User: The target is an isochorismatase from Corynebacterium, possibly just one domain, and the binder is a nanobody.

Target: MIEQARIIGDIATITDTNPESLSADTVLADHGLDSLRLMTLVEDWRAAGVEIDYYEMFSLRTLGEWLEHLNVEQG

Starting nanobody: QVQLQESGGGLVQPGGSLRLSCTASESIASILMMGWYRQISGKERELVARIIIVFDKTDYSDSVKGRFTITRDNTKNTVYLQMNSLKRGDTAVYYCNALVDEGGIVFPIWGQGTQVTVSS

Folding the sequences together gives this model.
Amino acid sequence: MIEQARIIGDIATITDTNPESLSADTVLADHGLDSLRLMTLVEDWRAAGVEIDYYEMFSLRTLGEWLEHLNVEQG
Amino acid sequence: QVQLQESGGGLVQPGGSLRLSCTASESIASILMMGWYRQISGKERELVARIIIVFDKTDYSDSVKGRFTITRDNTKNTVYLQMNSLKRGDTAVYYCNALVDEGGIVFPIWGQGTQVTVSS
Repeated sequence: MIEQARIIGDIATITDTNPESLSADTVLADHGLDSLRLMTLVEDWRAAGVEIDYYEMFSLRTLGEWLEHLNVEQG
Repeated sequence: QVQLQESGGGLVQPGGSLRLSCTASESIASILMMGWYRQISGKERELVARIIIVFDKTDYSDSVKGRFTITRDNTKNTVYLQMNSLKRGDTAVYYCNALVDEGGIVFPIWGQGTQVTVSS
């Protein structure tokens, strides 16, 4: 389980962007989230105890899809 | 496109050992992770062991920790799964798997699988 604000903030930090520039429609690969940055975020979140499937994360394109996927663990 | 070539399966007695190998074909694609999944008859495919190459870290399922070891050679194209202290419950089809990045598109690649049978 991981809060939406942390997801957005971490993405903004690793891509060196303003979190307010991110929306549900943002295509993360076009916003600077390459495979190395994605894996870095996932490893940081896994180290915090979040169970995440790498293969599922790579199948998602937009911030909205990420938020839905990661928040499913909360119910 | 990256292709995976597996070897090393077979029949072994309980307590025995096998070594699986998997070689990824040469490609301009980057390999992010390589490892092994298995499918025990009647069950879903499950992670056994993997190397997260970009971080040089390994993951093992709890059921194999201390008995199985995954290693990678210096060429980055081949991984080995050393399986020691094999139990009948390890009988499965073992699939090599790689997660690859080709031109910014990331996707999994699977081997055809190799049977490992632990039986007296």

Where is the site?

Model: It is mostly helical, spanning the target's Ser35 to Arg46, plus Tyr54, Tyr55 and Phe58. Numbering is sequential along each chain, with no antibody scheme. All structures and outcomes here are computed, not measured.

User: What happens to binding when the nanobody carries valine 54 to proline and leucine 99 to methionine?

Model: Predicted binding improves, making this the incumbent. In CDR2, Pro54 keeps valine's contact with target Met39 and adds Leu36. In CDR3, Met99 lies against target Tyr55 and Phe58, as leucine does. Binder Met33 loses Met39. The added hydrophobic contact may help, but neither edit is tested alone.

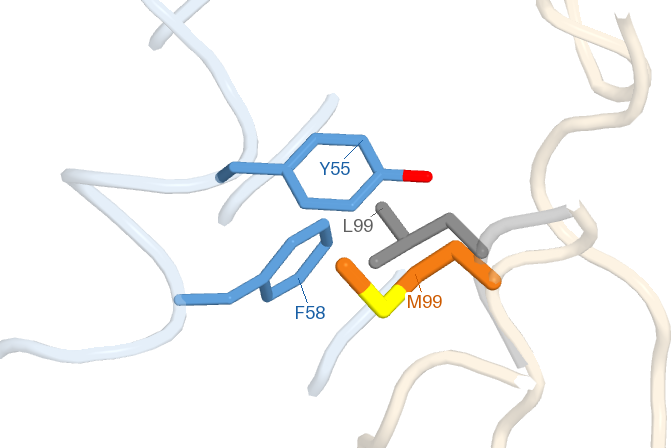
Leucine 99 to methionine beside Tyr55 and Phe58, with the old side chain gray, the new orange and target residues blue. These views use one predicted model apiece and draw its polar contacts as dashes; the text counts only contacts that most of the models share.

User: Are arginine 50 to proline, isoleucine 52 to phenylalanine and asparagine 97 to glutamine likely to hurt?

Model: Yes, the prediction is far worse, with no reliable binding mode. In the incumbent, Arg50 sits near the like-charged target Arg46, Ile52 touches target Tyr54, and Asn97 hydrogen-bonds to target Tyr55. Proline may distort the strand, or the larger replacements may not fit.

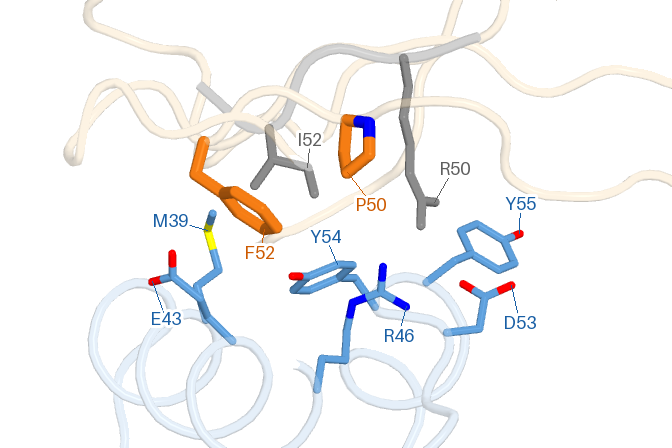
Isoleucine 52 to phenylalanine and arginine 50 to proline near target Arg46 and Tyr54.

User: What is your verdict on serine 30 to isoleucine with phenylalanine 107 to tyrosine?

Model: Neither help nor hindrance, as modelled, so the incumbent stays. Neither position steadily touches the target before or after, though binder Met33 regains target Met39.

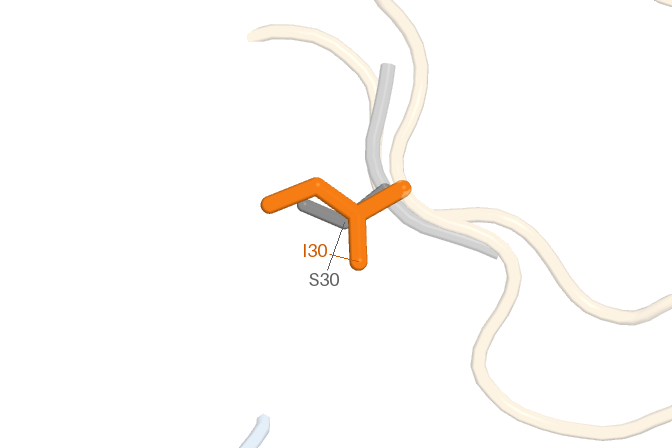
Serine 30 to isoleucine, with no target residue close enough to draw.

User: What happens with methionine 33 to tyrosine, phenylalanine 55 to valine and asparagine 97 to methionine?

Model: Predicted binding deteriorates sharply, and the variant has no dependable placement. The incumbent's Met33, in CDR1, rests on target Tyr54 and Tyr55, while its Phe55 covers target Met39, Thr40 and Glu43. Valine offers less surface, and methionine cannot reproduce Asn97's amide hydrogen bonding.

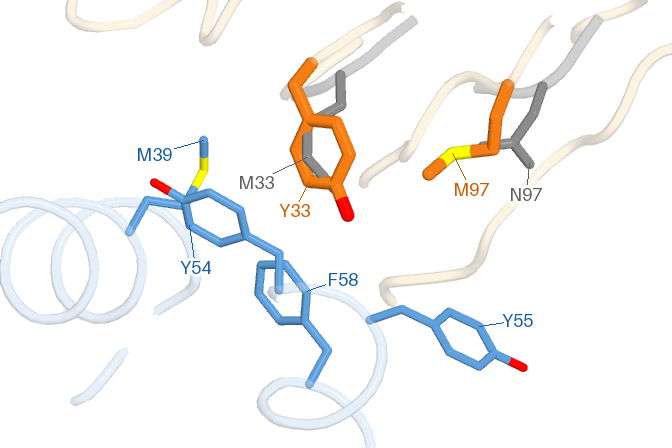
Methionine 33 to tyrosine and asparagine 97 to methionine near target Tyr54 and Tyr55.

User: Would leucine 32 to serine, methionine 33 to valine and asparagine 97 to valine hurt?

Model: Yes, badly, in the prediction, which yields no trustworthy complex. Leu32 normally meets target Met39 and Phe58. Shortening it and Met33 plausibly strips away hydrophobic cover, while Val97 lacks a hydrogen-bonding side chain.

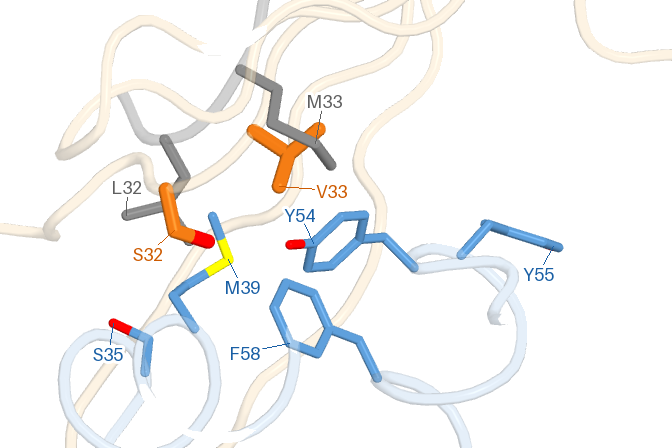
Methionine 33 to valine and leucine 32 to serine near target Met39, Tyr55 and Phe58.

User: How do you judge isoleucine 52 to phenylalanine, asparagine 97 to glutamine and methionine 99 to isoleucine?

Model: A major predicted hindrance, with the binding position uncertain. These edits all face the target's aromatic patch of Tyr54, Tyr55 and Phe58. Phe52 and Gln97 now fare poorly without Pro50, casting suspicion on them without separating them.

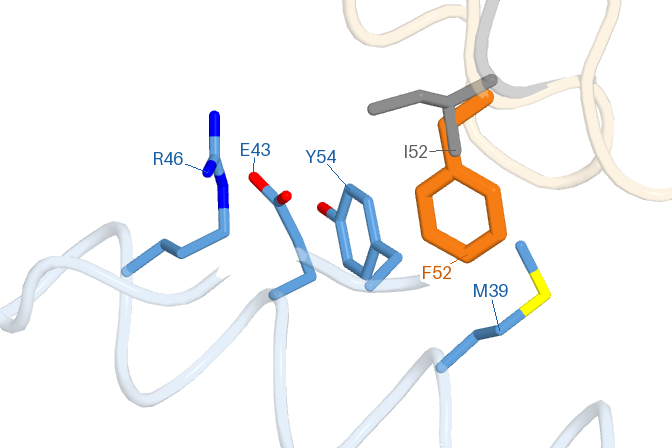
Isoleucine 52 to phenylalanine near target Met39, Glu43 and Tyr54.

User: What comes of phenylalanine 55 to leucine, asparagine 97 to serine and valine 106 to threonine?

Model: Predicted binding drops steeply. Leu55 keeps target Met39 and Glu43 but loses Thr40. Ser97 still hydrogen-bonds to target Tyr55, Thr106 still touches target Phe58, and binder Met33 and Ile52 even gain contacts. Losing the broad ring may matter, but the contacts hardly explain so large a fall.

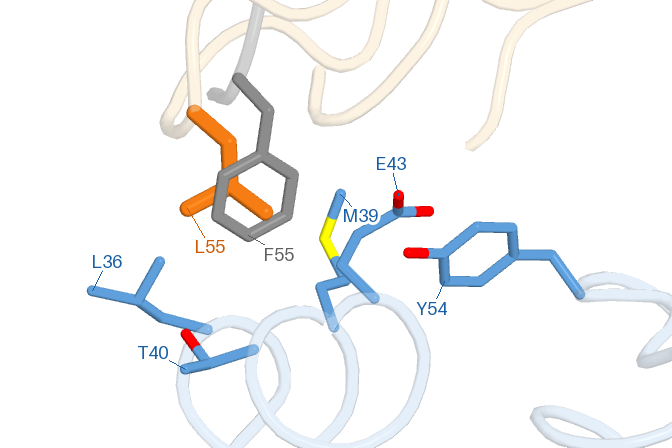
Phenylalanine 55 to leucine near target Met39, Thr40 and Glu43.

User: Are isoleucine 52 to leucine and valine 106 to arginine likely to hurt?

Model: No, they are predicted to help, and this becomes the incumbent. Leu52 keeps target Tyr54 and adds Met39 and Glu43. Arg106 retains the contact with target Phe58 and hydrogen-bonds to its backbone and to Ser35. Binder Leu32 also gains Ser35, and binder Phe55 gains Leu36, although binder Lys57 approaches the like-charged Arg46. Leucine's branching may fit better, and arginine combines a long stem with a polar tip; either could contribute.

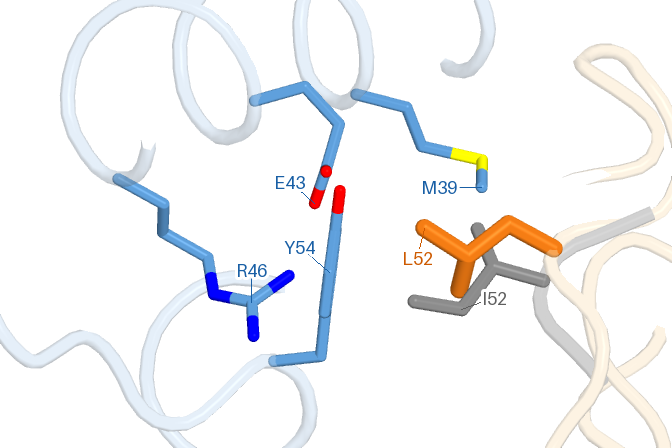
Isoleucine 52 to leucine near target Met39, Glu43 and Tyr54.

User: What is the verdict on leucine 32 to arginine with leucine 52 to asparagine?

Model: A severe hindrance in the model, leaving no credible docking. Both leucines contact target Met39, so charged or polar replacements probably suit that greasy surface poorly.

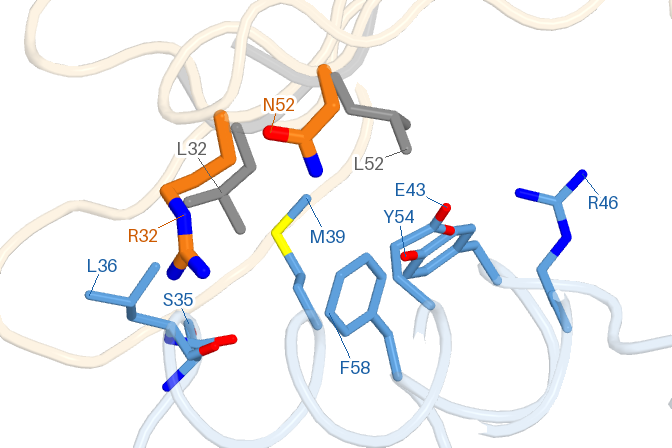
Leucine 52 to asparagine and leucine 32 to arginine around target Met39, overlaid on the incumbent's pose.

User: What happens with aspartate 101 to leucine and proline 108 to tryptophan?

Model: Expected binding is much poorer, and the arrangement is unresolved. Leucine cannot make Asp101's hydrogen bond to target Ser35, and tryptophan may crowd target Tyr55 where the compact proline rests.

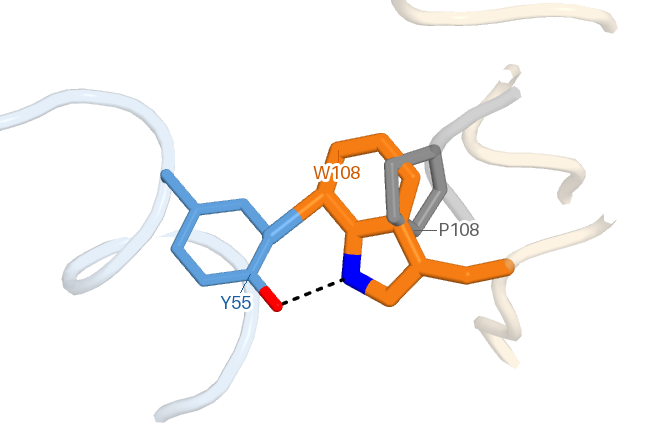
Proline 108 to tryptophan beside target Tyr55.

User: Do phenylalanine 55 to leucine, lysine 57 to arginine and proline 108 to glycine hurt?

Model: Yes, heavily, by prediction. Arg57 preserves lysine's salt bridge to target Glu43, but Leu55 loses target Leu36 and Thr40, and binder Pro54 also loses Leu36. Gly108 only grazes target Tyr55. Thinner packing is a plausible cause.

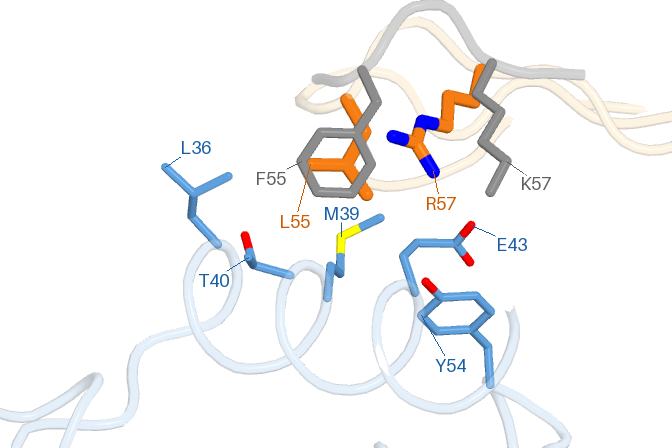
Phenylalanine 55 to leucine and lysine 57 to arginine near target Leu36, Thr40 and Glu43.

User: How would you rate leucine 52 to tyrosine, aspartate 59 to tyrosine and aspartate 101 to glycine?

Model: A large computed setback, without a convincing pose. The edits remove Asp59's salt bridge to target Arg46 and Asp101's side-chain bond to target Ser35, and Tyr52 may be too bulky.

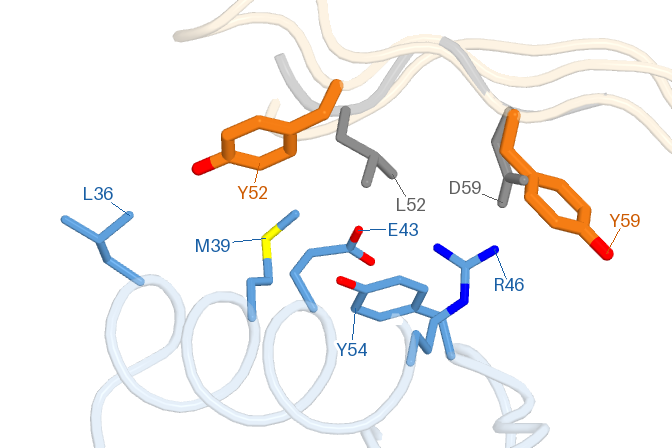
Leucine 52 to tyrosine and aspartate 59 to tyrosine near target Glu43, Arg46 and Tyr54, overlaid on the incumbent's pose.

User: What follows from leucine 32 to isoleucine and arginine 106 to serine?

Model: Modelled binding deteriorates greatly. Ile32 keeps target Met39 and Phe58 but loses Ser35. Ser106 touches Phe58 without arginine's hydrogen bonds, and binder Asn97 loses its bond to target Tyr55. Added packing by binder Met33 and Asp101 apparently cannot compensate.

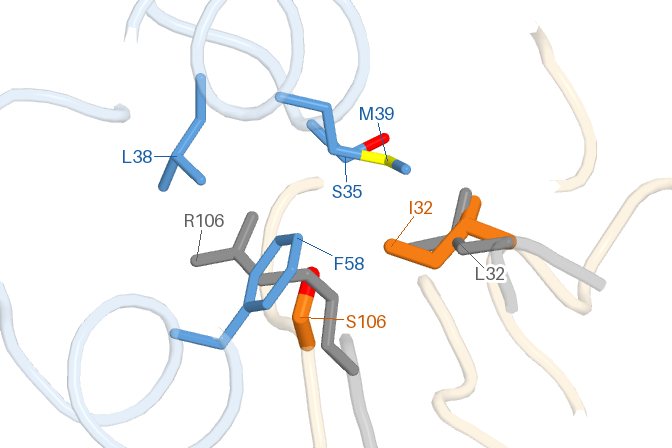
Leucine 32 to isoleucine and arginine 106 to serine near target Ser35, Met39 and Phe58.

User: Would arginine 50 to aspartate, leucine 52 to isoleucine and phenylalanine 55 to leucine hurt?

Model: Yes, the forecast is far worse, with no settled orientation. Aspartate might seem a better neighbour for target Arg46, but Arg50 also leans on target Tyr54. Isoleucine is tolerated at 52 in earlier incumbents, so Asp50 and Leu55 are likelier suspects.

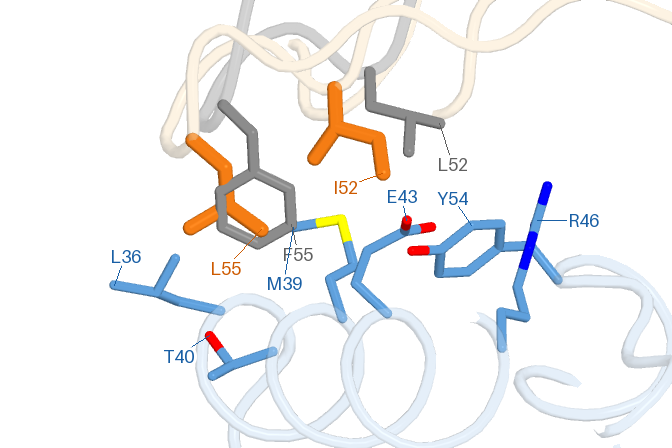
Phenylalanine 55 to leucine and leucine 52 to isoleucine near target Met39, Glu43 and Tyr54.

User: What is your verdict on leucine 52 to arginine, methionine 99 to phenylalanine and aspartate 101 to alanine?

Model: A strong predicted hindrance, with no reliable fit. Arg52 would bring charge beside target Met39 and Tyr54, Phe99 may crowd target Tyr55 and Phe58, and Ala101 lacks the group that bonds to target Ser35.

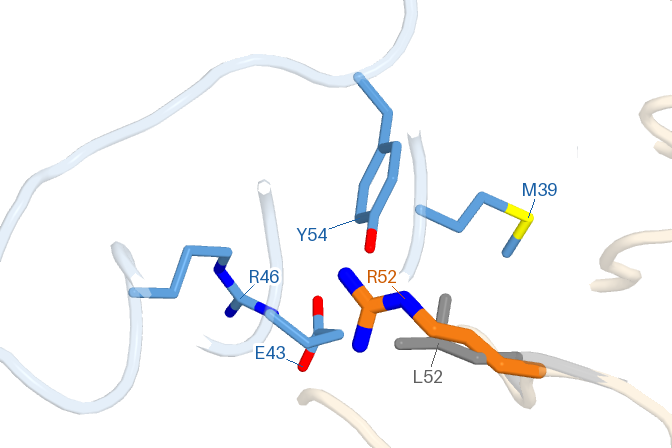
Leucine 52 to arginine near target Met39, Glu43 and Tyr54, overlaid on the incumbent's pose.

User: What happens with methionine 99 to alanine, valine 100 to isoleucine and glutamate 102 to aspartate?

Model: Predicted binding improves, giving a new incumbent. Ala99 gives up target Phe58 but still touches target Tyr55 and gains a backbone hydrogen bond to it. Binder Met33 regains target Met39. Positions 100 and 102 make no steady contact before or after. Alanine may let the loop settle closer, though its neighbours could also reshape it.

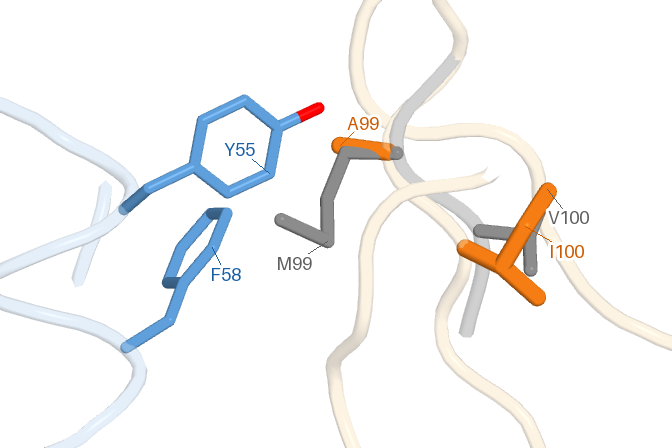
Methionine 99 to alanine and valine 100 to isoleucine near target Tyr55 and Phe58.

User: Which design is best overall?

Model: That one, carrying Leu52, Pro54, Ala99, Ile100, Asp102 and Arg106. Its interface is confidently modelled, and its predicted binding is far better than the start's.

Final nanobody: QVQLQESGGGLVQPGGSLRLSCTASESIASILMMGWYRQISGKERELVARILIPFDKTDYSDSVKGRFTITRDNTKNTVYLQMNSLKRGDTAVYYCNAAIDDGGIRFPIWGQGTQVTVSS

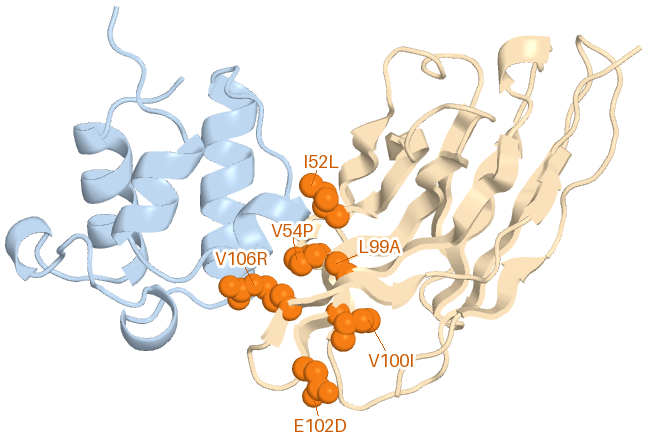
The final complex, with the target pale blue, the binder pale orange and side chains that differ from the start as orange spheres.

User: So what does this target want from a binder?

Model: The predictions favor hydrophobic cover around target Met39, supplied by binder Leu32, Met33, Leu52, Pro54 and the broad ring of Phe55. Against target Tyr55, they favor the binder's hydrogen-bonding Asn97, small Ala99 and compact Pro108. Polar partners complete the interface: binder Asp101 and Arg106 for target Ser35, with Arg106 also on target Phe58, and binder Lys57 and Asp59 for target Glu43 and Arg46 respectively.

They disfavor aromatic or polar side chains at binder position 52, polar ones at 32, shrinking Phe55, and replacing Asn97, Asp101 or Pro108. Since every variant combines edits, these cautions are inferences about individual positions.